A nanobody against the bacterial UPF0102 protein GH984_08065

The target was GH984_08065, a bacterial protein of the UPF0102 family. The site addressed by the nanobody spanned a helical face, neighbouring strands and several charged loops.

Target sequence: MTQLPRAIGDQAEDQALQHLEQQGLTLITRNFQIRRGEIDLIMQHADELVFVEVRARSNTAYGDGIESITRSKRQRLIAAASAYLQRQRYDMPARFDVVAIDGQGQINWIADAFRADD

Starting nanobody: EVQLLESGGGLVQPGGSLRLSCAASGRTASVAITAWFRQAPGKERELVSEIDNDGDRDYADSVKGRFTISRDNSKNTLYLQMNSLKPEDTAVYYCNAVGESPTRFRLYWGQGTLVTVSS

The two are predicted to dock like this:
């Protein structure tokens, strides 16, 4: 397992960023991490923060990764998002988006993919 | 729409104790009261202690063994028991909640309660 899974993930993240910028979102930071969680991309769309989970798949993947994010992964995203908002020290609304990119480069952007109270 | 109100601050001697309370009111069903923060003069707001939805508790190193966080879900109230207080604990203490209330994920802060530890 040399570079293939990581190389696909890095390419997917770059593709997701470029796509979202073309849609009018502005990058704030990448790969924000705390002890209990991480966020791939933090972006802004108008007056809203957007926490983005980027998911890459093999060329043969079907259906199952886009429809849901595990409870554990949601908890990690929410923990990191809470920490990020606390550093901003002001009441800015936020949402959680998912960008899935298959092995052929097709992008599926799901805005508001889940709520923190799901 | 959710409101947080801290209470229990005051002036106390070194070595003393105080118990802080944070009461949540309004639309609280989708909001978790999770943490205490403090801000000393001239410093950034820092995490003191947190309790997650599973009840796991965490503390800043500077307060471990002296402070205890707890939550009473029936009263929508978060507590911070502060023992063996030191002058460096002097700060405005804020409680924090996170959640969707009613439509947006965001953080909610109280107005803070001042704790002064001085002889």
């Amino acid at each position: 397992m040399t570079q293939l899974p990581r190389a696909i993930g890095d390419q997917a993240e770059d593709q997701a960023l470029q796509h979202l910028e073309q849609q009018g979102l502005t990058l704030i930071t990448r790969n924000f991490q705390i002890r209990r969680g991480e966020i791939d991309l933090i972006m802004q769309h108008a007056d809203e923060l957007v926490f983005v989970e980027v998911r890459a798949r093999s060329n043969t993947a079907y259906g199952d990764g886009i429809e849901s994010i595990t409870r554990s992964k949601r908890q990690r995203l929410i923990a990191a998002a809470s920490a990020y908002l606390q550093r901003q020290r002001y009441d800015m609304p936020a949402r959680f988006d998912v960008v899935a990119i298959d092995g052929q480069g097709q992008i599926n952007w799901i805005a508001d993919a889940f709520r923190a109270d799901d | 729409e959710v409101q947080l109100l801290e209470s229990g601050g005051g002036l106390v001697q070194p070595g003393g104790s105080l118990r802080l309370s944070c009461a949540a009111s309004g639309r609280t069903a989708s909001v978790a009261i999770t943490a205490w923060f403090r801000q000393a003069p001239g410093k950034e707001r820092e995490l003191v202690s947190e309790i997650d939805n599973d009840g796991d508790r965490d503390y800043a190193d500077s307060v471990k063994g002296r402070f205890t966080i707890s939550r009473d879900n029936s009263k929508n109230t978060l507590y911070l028991q502060m023992n063996s207080l030191k002058p460096e604990d002097t700060a405005v203490y804020y409680c924090n909640a996170v959640g969707e209330s009613p439509t947006r994920f965001r953080l909610y802060w109280g107005q803070g309660t001042l704790v002064t530890v001085s002889s």

On the target, Ile78, Ala81, Leu85, Ala94 and Phe96 formed a hydrophobic patch, with charged residues such as Arg36, Asp91, Arg115 and Asp117 elsewhere in the site. All structures and binding effects here were computed, not measured.

Each mutant was made from the best design so far, the incumbent, and compared with it. Substituted residues are always the binder's, and the residues they touch are the target's. Numbering is sequential along each chain and follows no antibody scheme.

1. The first mutant had leucine in place of Ile33, which lacked a steady contact, and alanine in place of Arg104, which lay against Pro93. It was predicted to be far less able to bind the target. No reliable bound arrangement emerged, so contacts could not explain the result.

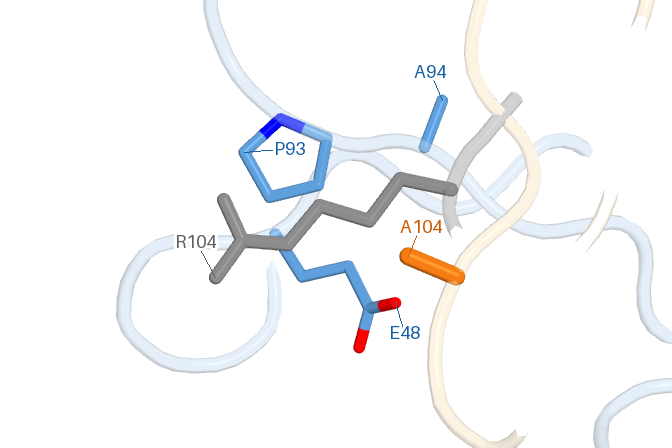
Alanine in place of Arg104 near target Glu48, Pro93 and Ala94, with the old side chain gray, the new one orange and target residues blue. Throughout, dashed lines are the polar contacts of just the one model drawn; the discussion ignores those that don't recur across predictions.

2. In CDR3, phenylalanine went in place of Val98, which grazed Ser82, and tyrosine in place of Glu100, which paired with Arg115 and bonded to the Ala116 backbone but sat near the like-charged Asp117. This mutant was expected to bind far more strongly and became the incumbent. The pose shifted: Phe98 covered Ile78, Ala81, Ser82, Leu85 and Phe96, partly taking over from binder Phe105, while Tyr100 hydrogen-bonded to Asp112 and leaned on Arg115. Better hydrophobic burial, relief of charge repulsion or both may have helped.

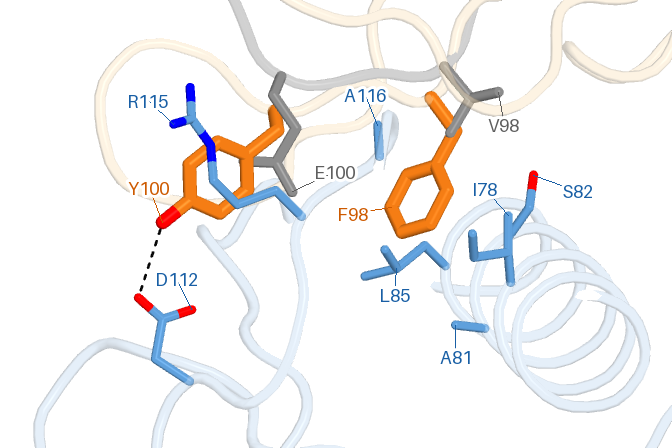
Phenylalanine in place of Val98 and tyrosine in place of Glu100, with target Ile78, Leu85, Asp112 and Arg115.

3. Leucine went in place of Phe98, on the hydrophobic patch, and histidine in place of Phe105, which touched Ala94, Phe96, Arg115 and Ala116. In the prediction, this mutant performed far worse than the incumbent. Leu98 reached only Phe96, while His105 kept its neighbours and added hydrogen bonds. Those bonds perhaps failed to repay the cost of burying a polar ring.

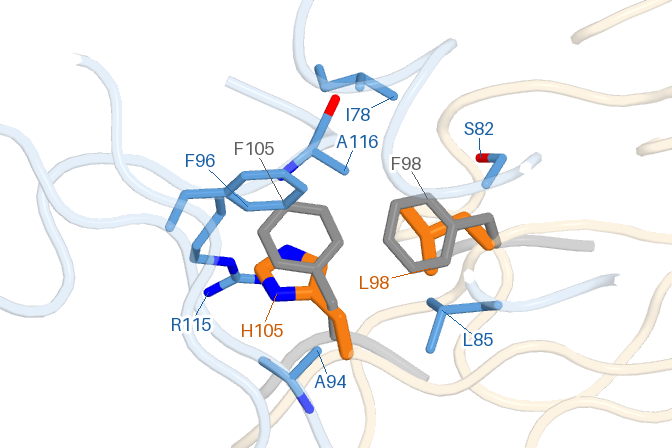
Leucine in place of Phe98 and histidine in place of Phe105, with target Ile78, Leu85, Ala94 and Phe96.

4. Alanine went in place of Phe105, whose ring met Phe96, and asparagine in place of Leu107, which rested on Leu85 and Gln86. According to the structural model, binding decreased sharply. Ala105 touched only Ala94, preserving a backbone-to-backbone hydrogen bond, and Asn107 kept its neighbours and bonded to the Leu85 backbone. Removing two hydrophobic side chains together was the likely cost.

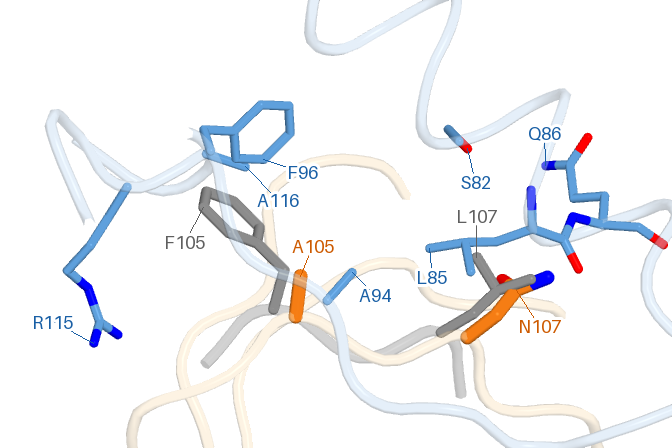
Alanine in place of Phe105 and asparagine in place of Leu107, with target Leu85, Gln86, Ala94 and Phe96.

5. In CDR1, threonine went in place of Ser30, which hydrogen-bonded to Asp117, and histidine in place of Val31, which brushed Ala116. The computed outcome was essentially no change. Thr30 lay against Ala116 and Asp117 without that bond, and His31 found no steady partner, suggesting that neither original contact mattered much.

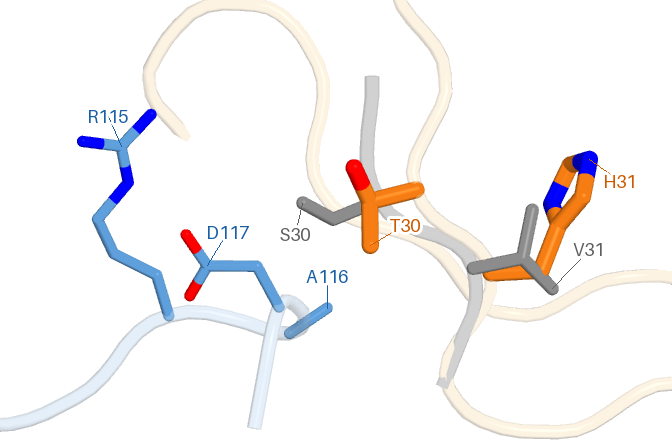
Threonine in place of Ser30 and histidine in place of Val31, with target Arg115, Ala116 and Asp117.

6. This mutant had leucine in place of Asp52, which skimmed Arg36 and Gln75, and methionine in place of Phe105, which reached from Ala94 to Ala116. It was predicted to be much less able to bind. Met105 held Ala94 and Phe96 but lost Arg115 and Ala116, the pose shifted, and CDR1 came away from Ile78. That rearrangement, attributable to either substitution, may explain the loss.

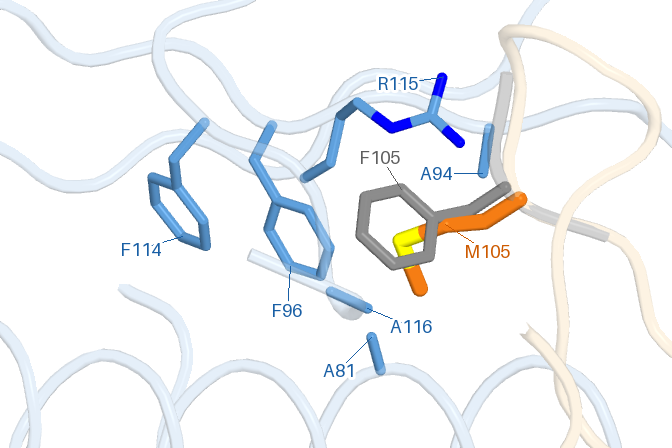
Methionine in place of Phe105, with target Ala94, Phe96, Arg115 and Ala116.

7. Asparagine went in place of Asp52 and glycine in place of Asn53, both marginal contacts of Gln75. Serine also went in place of Arg104, which formed salt bridges with Glu48 and Asp112, and alanine in place of Phe105, beside Phe96. Binding was expected to be far weaker than the incumbent's. Ser104 hydrogen-bonded to Glu48 and touched Pro93, while Ala105 kept only Ala94. Thinning adjacent CDR3 contacts may have contributed, though the CDR2 substitutions could share responsibility.

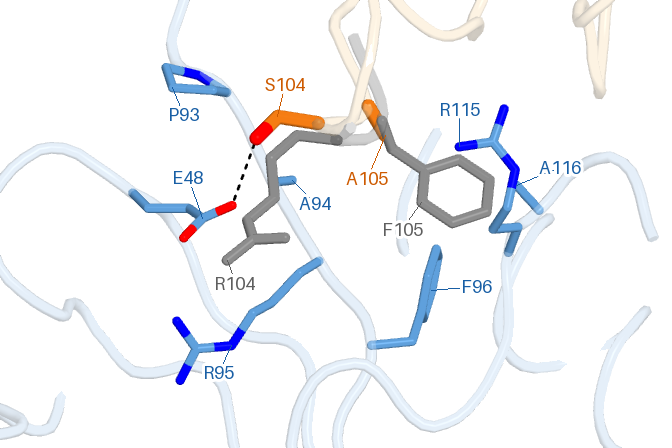
Serine in place of Arg104 and alanine in place of Phe105, with target Glu48, Pro93, Ala94 and Phe96.

8. Valine went in place of Phe105, on Ala94 and Phe96, and isoleucine in place of Arg106, which paired with Asp91 and touched Pro93. As modelled, this mutant performed far worse than the incumbent. It could not be placed reliably on the target, so any structural explanation would be a guess.

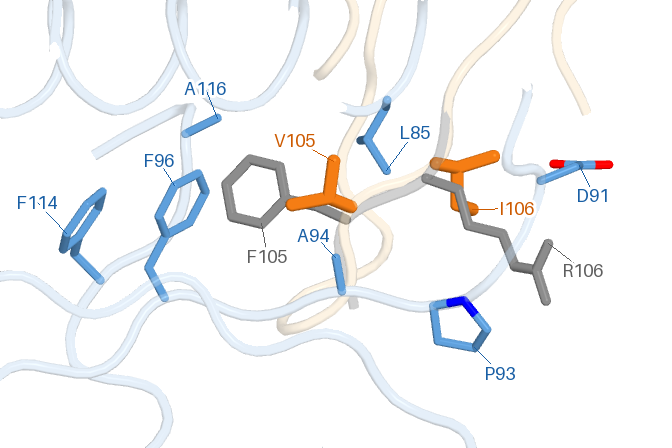
Valine in place of Phe105 and isoleucine in place of Arg106, with target Asp91, Pro93, Ala94 and Phe96.

9. Leucine went in place of Arg104, the partner of Glu48 and Asp112, and methionine in place of Arg106, the partner of Asp91. According to the model, binding decreased. Both new side chains still lay against Pro93, but neither could form salt bridges. At least one of the two positive charges therefore seemed useful.

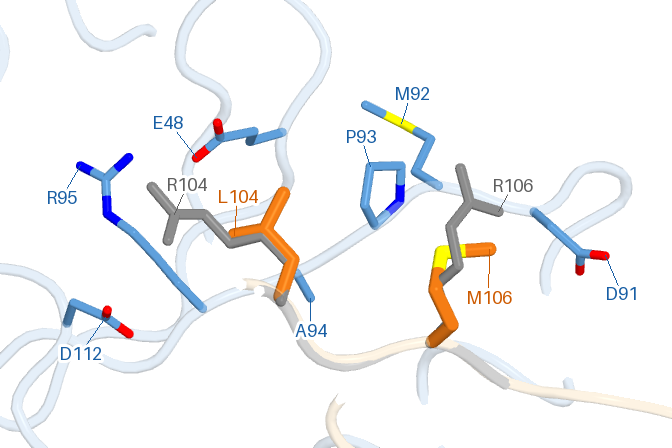
Leucine in place of Arg104 and methionine in place of Arg106, with target Glu48, Asp91, Pro93 and Asp112.

10. Methionine went in place of Val31, at the edge of Ala116, and asparagine in place of Phe98, which spanned the hydrophobic patch. The predicted outcome was no appreciable change. Met31 had no steady contact and Asn98 merely grazed Ser82, but binder Tyr100 gained packing and a hydrogen bond at Ala116. This may have compensated, and it suggested that the ring at position 98 was not essential to the earlier gain.

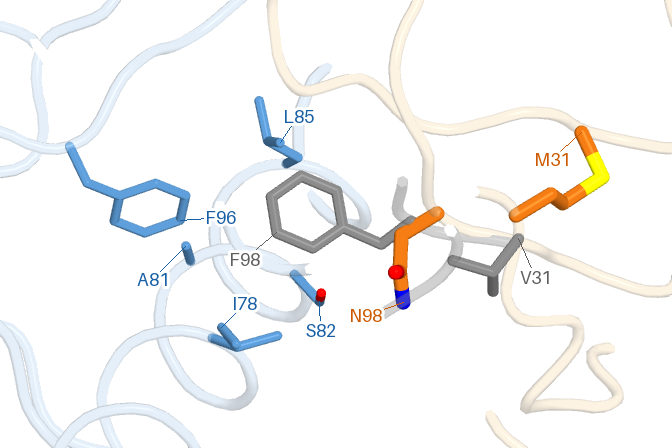
Methionine in place of Val31 and asparagine in place of Phe98, with target Ile78, Ser82, Leu85 and Phe96.

11. This mutant had leucine in place of Val31, near Ala116, and proline in place of Arg104, which bridged Glu48 and Asp112. It was predicted to be less able to bind. Leu31 made no lasting contact, and Pro104 touched Glu48, Pro93 and Ala94 without salt bridges. Beyond removing charge, proline may have constrained the backbone just where it paired with the target strand.

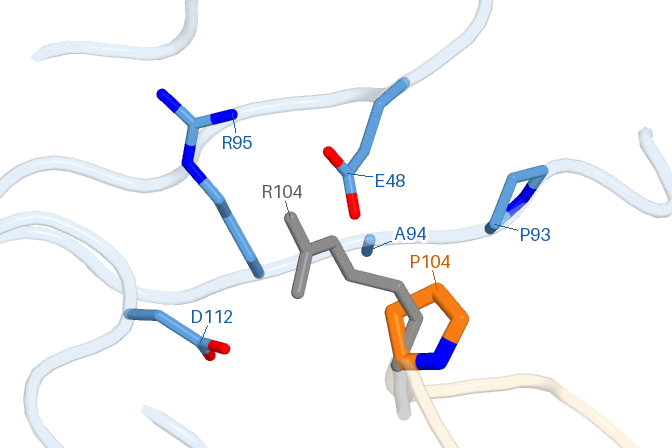
Proline in place of Arg104, with target Glu48, Pro93, Ala94 and Asp112.

12. Isoleucine went in place of Val31 and asparagine in place of Asp52, both peripheral, with serine in place of Arg104 and alanine in place of Phe105, the partners of Glu48 and Phe96 respectively. Binding was expected to be weaker than the incumbent's. Ser104 retained only Pro93 and Ala105 only Ala94. As in mutant 7, shortening both side chains probably hurt, though the contacts did not explain the milder loss here.

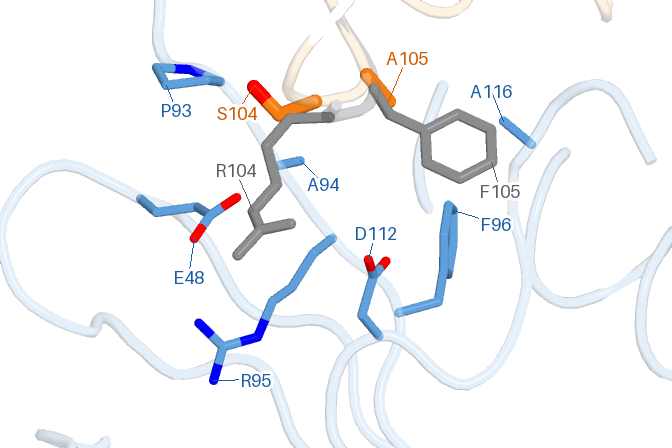
Serine in place of Arg104 and alanine in place of Phe105, with target Glu48, Pro93, Phe96 and Asp112.

13. Isoleucine went in place of Ser30, bonded to Asp117, and valine in place of Ile33, on Ile78. They came with glutamate in place of Asp58, which brushed Arg36, and threonine in place of Leu107, on Leu85 and Gln86. In the prediction, this mutant performed worse than the incumbent. Ile30 lost the hydrogen bond and Glu58 formed salt bridges with Arg35 and Arg36, while Val33 and Thr107 scarcely reached the helix. Lost packing, perhaps chiefly at position 107, apparently outweighed the new charge pairs.

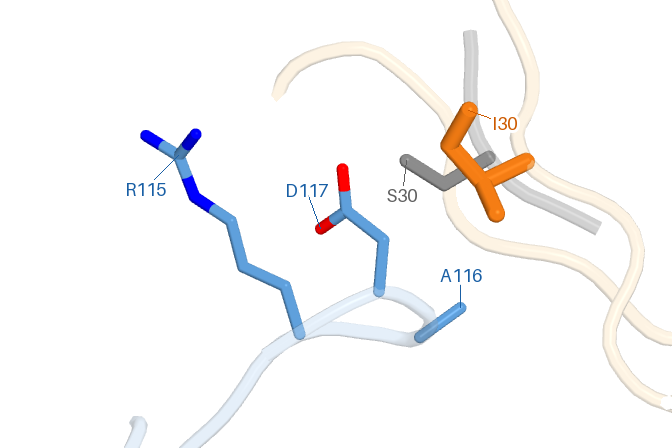
Isoleucine in place of Ser30, with target Arg115, Ala116 and Asp117.

14. Leucine went in place of Ala29 and threonine in place of Arg57, neither a steady contact. Arginine also went in place of Ser30, bonded to Asp117, and asparagine in place of Asp52, which skimmed Arg36 and Gln75. According to the model, binding increased, and all four substitutions passed into the new incumbent. Arg30 formed a salt bridge with Asp117 despite nearby Arg115, while binder Glu50 settled against Arg36 and binder Asp54 hydrogen-bonded to Gln75. Better charge pairing was a plausible cause, but no substitution was tested alone.

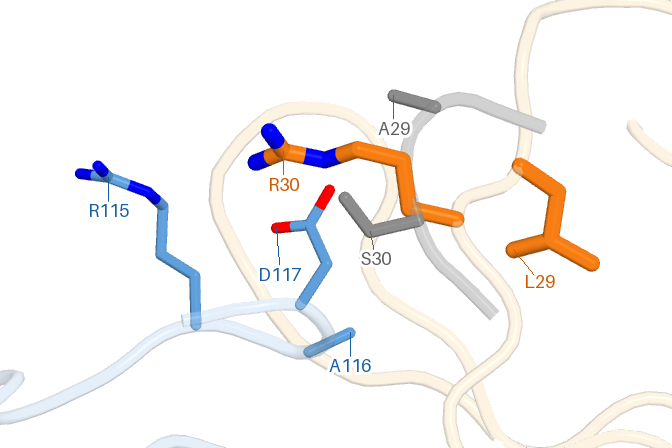
Leucine in place of Ala29 and arginine in place of Ser30, with target Arg115, Ala116 and Asp117.

15. Glycine went in place of Thr103, which grazed Asp112, and alanine in place of Arg104, which paired with Glu48 and Asp112 close to Arg95. The computed outcome was little or no change. Gly103 brushed Glu48, and Ala104 touched only Pro93. The arginine's salt bridges perhaps brought little net benefit here, offset by repulsion from Arg95.

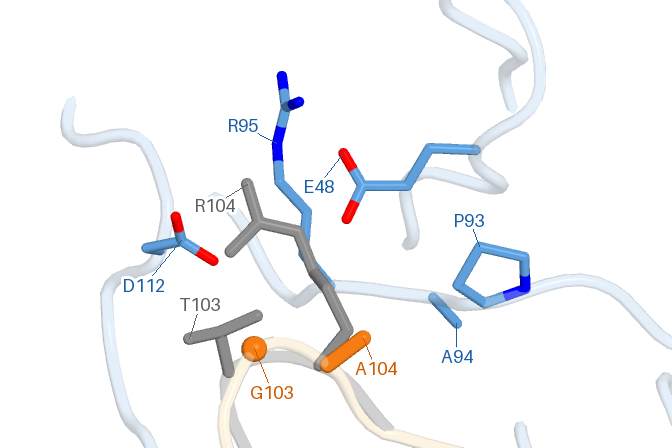
Glycine in place of Thr103 and alanine in place of Arg104, with target Glu48, Pro93, Arg95 and Asp112.

16. Valine went in place of Ile33, on Ile78 and Ala79, and aspartate in place of Asn96, bonded to Gln86. Methionine also went in place of Arg104, paired with Glu48 and Asp112, and leucine in place of Phe105, against target Phe96. This mutant was predicted to be about as able to bind as the incumbent. Val33 kept Ile78, Asp96 kept its bond, Met104 touched Pro93, and Leu105 met Ala94, Phe96 and Ala116. Enough packing apparently survived.

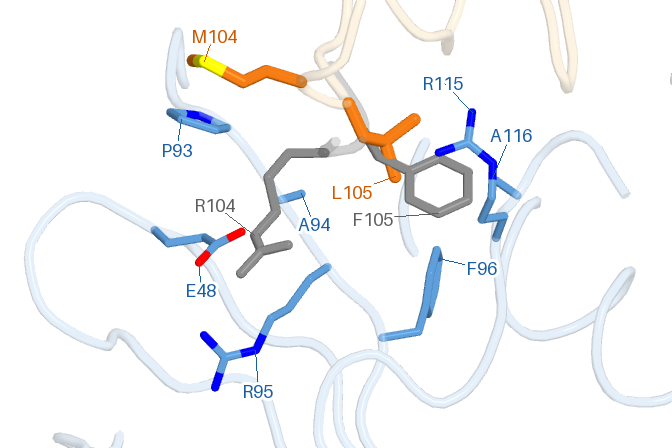
Methionine in place of Arg104 and leucine in place of Phe105, with target Pro93, Ala94, Phe96 and Ala116.

17. Methionine went in place of Ala32, on Ile78 and Ala116, and tyrosine in place of Asn52, near Gln75. Alanine also went in place of Arg106, paired with Asp91, and glycine in place of Leu107, on Leu85 and Gln86. Binding was expected to be far weaker than the incumbent's. No trustworthy complex emerged, leaving crowding by the larger residues and loss of CDR3 contacts as untested explanations.

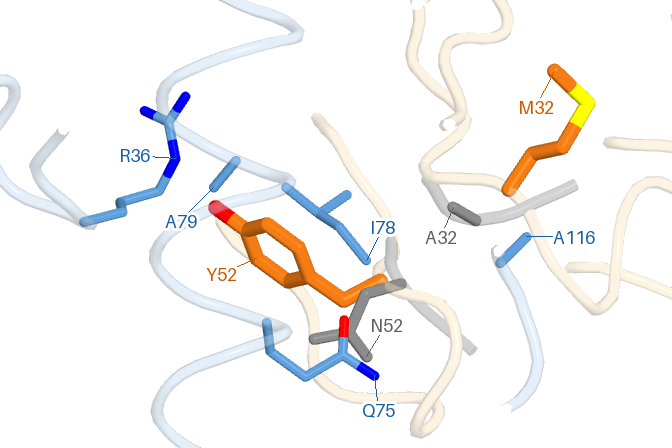
Methionine in place of Ala32 and tyrosine in place of Asn52, laid onto the earlier design's pose, with target Arg36, Gln75, Ile78 and Ala116.

18. Lysine went in place of Glu50 and glutamine in place of Asp58, both salt-bridged to Arg36. They came with threonine in place of Phe98, on the hydrophobic patch, and aspartate in place of Tyr100, against Arg115. As modelled, this mutant performed far worse than the incumbent. In a shifted pose, Lys50 bonded to Gln86, Gln58 lost contact, Thr98 bonded to Ser82, and Asp100 sat near Asp117. Poorer charge matching at both target loops probably contributed.

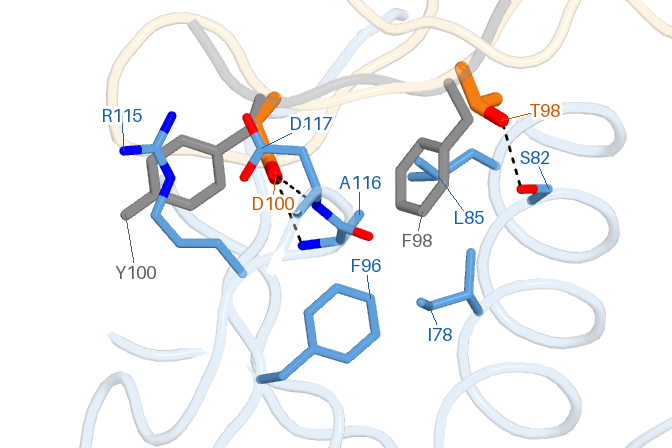
Threonine in place of Phe98 and aspartate in place of Tyr100, with target Ile78, Ser82, Arg115 and Asp117.

19. Leucine went in place of Ala32, which touched Ile78 and Ala116, and alanine in place of Phe105, which met Ala94, Phe96, Arg115 and Ala116. The predicted outcome was essentially no change. Leu32 lay against Ile78, Ala105 kept only its backbone bond with Ala94, and binder Asn53 gained a hydrogen bond to Gln75. The leucine or the substitutions inherited from mutant 14 may have made the ring dispensable, but the contacts did not settle this.

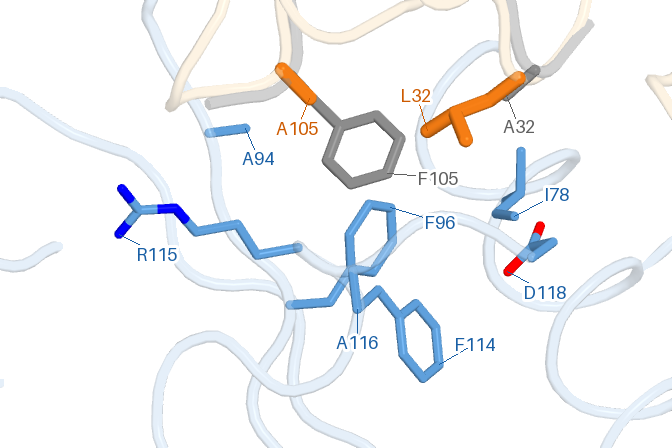
Leucine in place of Ala32 and alanine in place of Phe105, with target Ile78, Ala94, Phe96 and Ala116.

The best design overall was mutant 14, predicted to bind far better than the starting nanobody. It carried Phe98 and Tyr100 from mutant 2, together with Leu29, Arg30, Asn52 and Thr57.

Final sequence: EVQLLESGGGLVQPGGSLRLSCAASGRTLRVAITAWFRQAPGKERELVSEINNDGDTDYADSVKGRFTISRDNSKNTLYLQMNSLKPEDTAVYYCNAFGYSPTRFRLYWGQGTLVTVSS

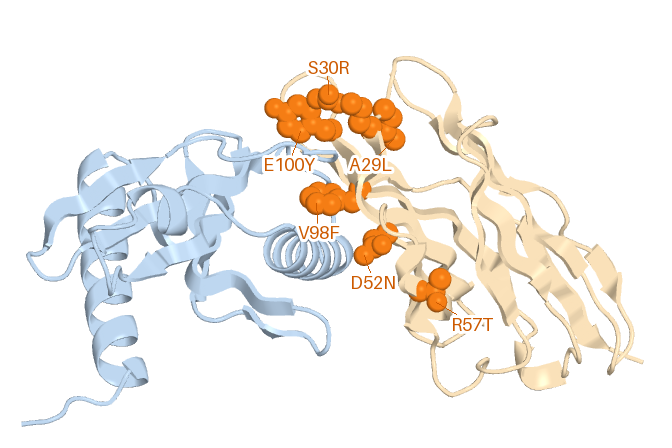
The final complex, with the target pale blue, the binder pale orange and the side chains that differ from the start as orange spheres.

The predictions favored an interface carried mainly by CDR3. The largest gain came with aromatic residues at binder positions 98 and 100, facing the hydrophobic patch and target Arg115, although asparagine at 98 was tolerated in one combination. Binder position 105 paired its backbone with target Ala94, and phenylalanine was the safest side chain there, with leucine or alanine tolerated only in mutants of the final design. Binder Arg106, facing Asp91, and Leu107, on Leu85 and Gln86, looked worth keeping: every mutant that altered either fared worse, though neither was changed alone.

Around this core, the predictions favored complementary charges, with acidic binder residues at 50, 54 and 58 facing target Arg35, Arg36 and Arg71, and possibly arginine at 30 facing Asp117. Binder position 31 contributed little contact, and 104 could give up its charge in the final design. The predictions argued against combinations that put proline at 104, stripped the side chain at 105 along with a neighbour's, or removed the acids facing target Arg36 while setting one beside target Asp117.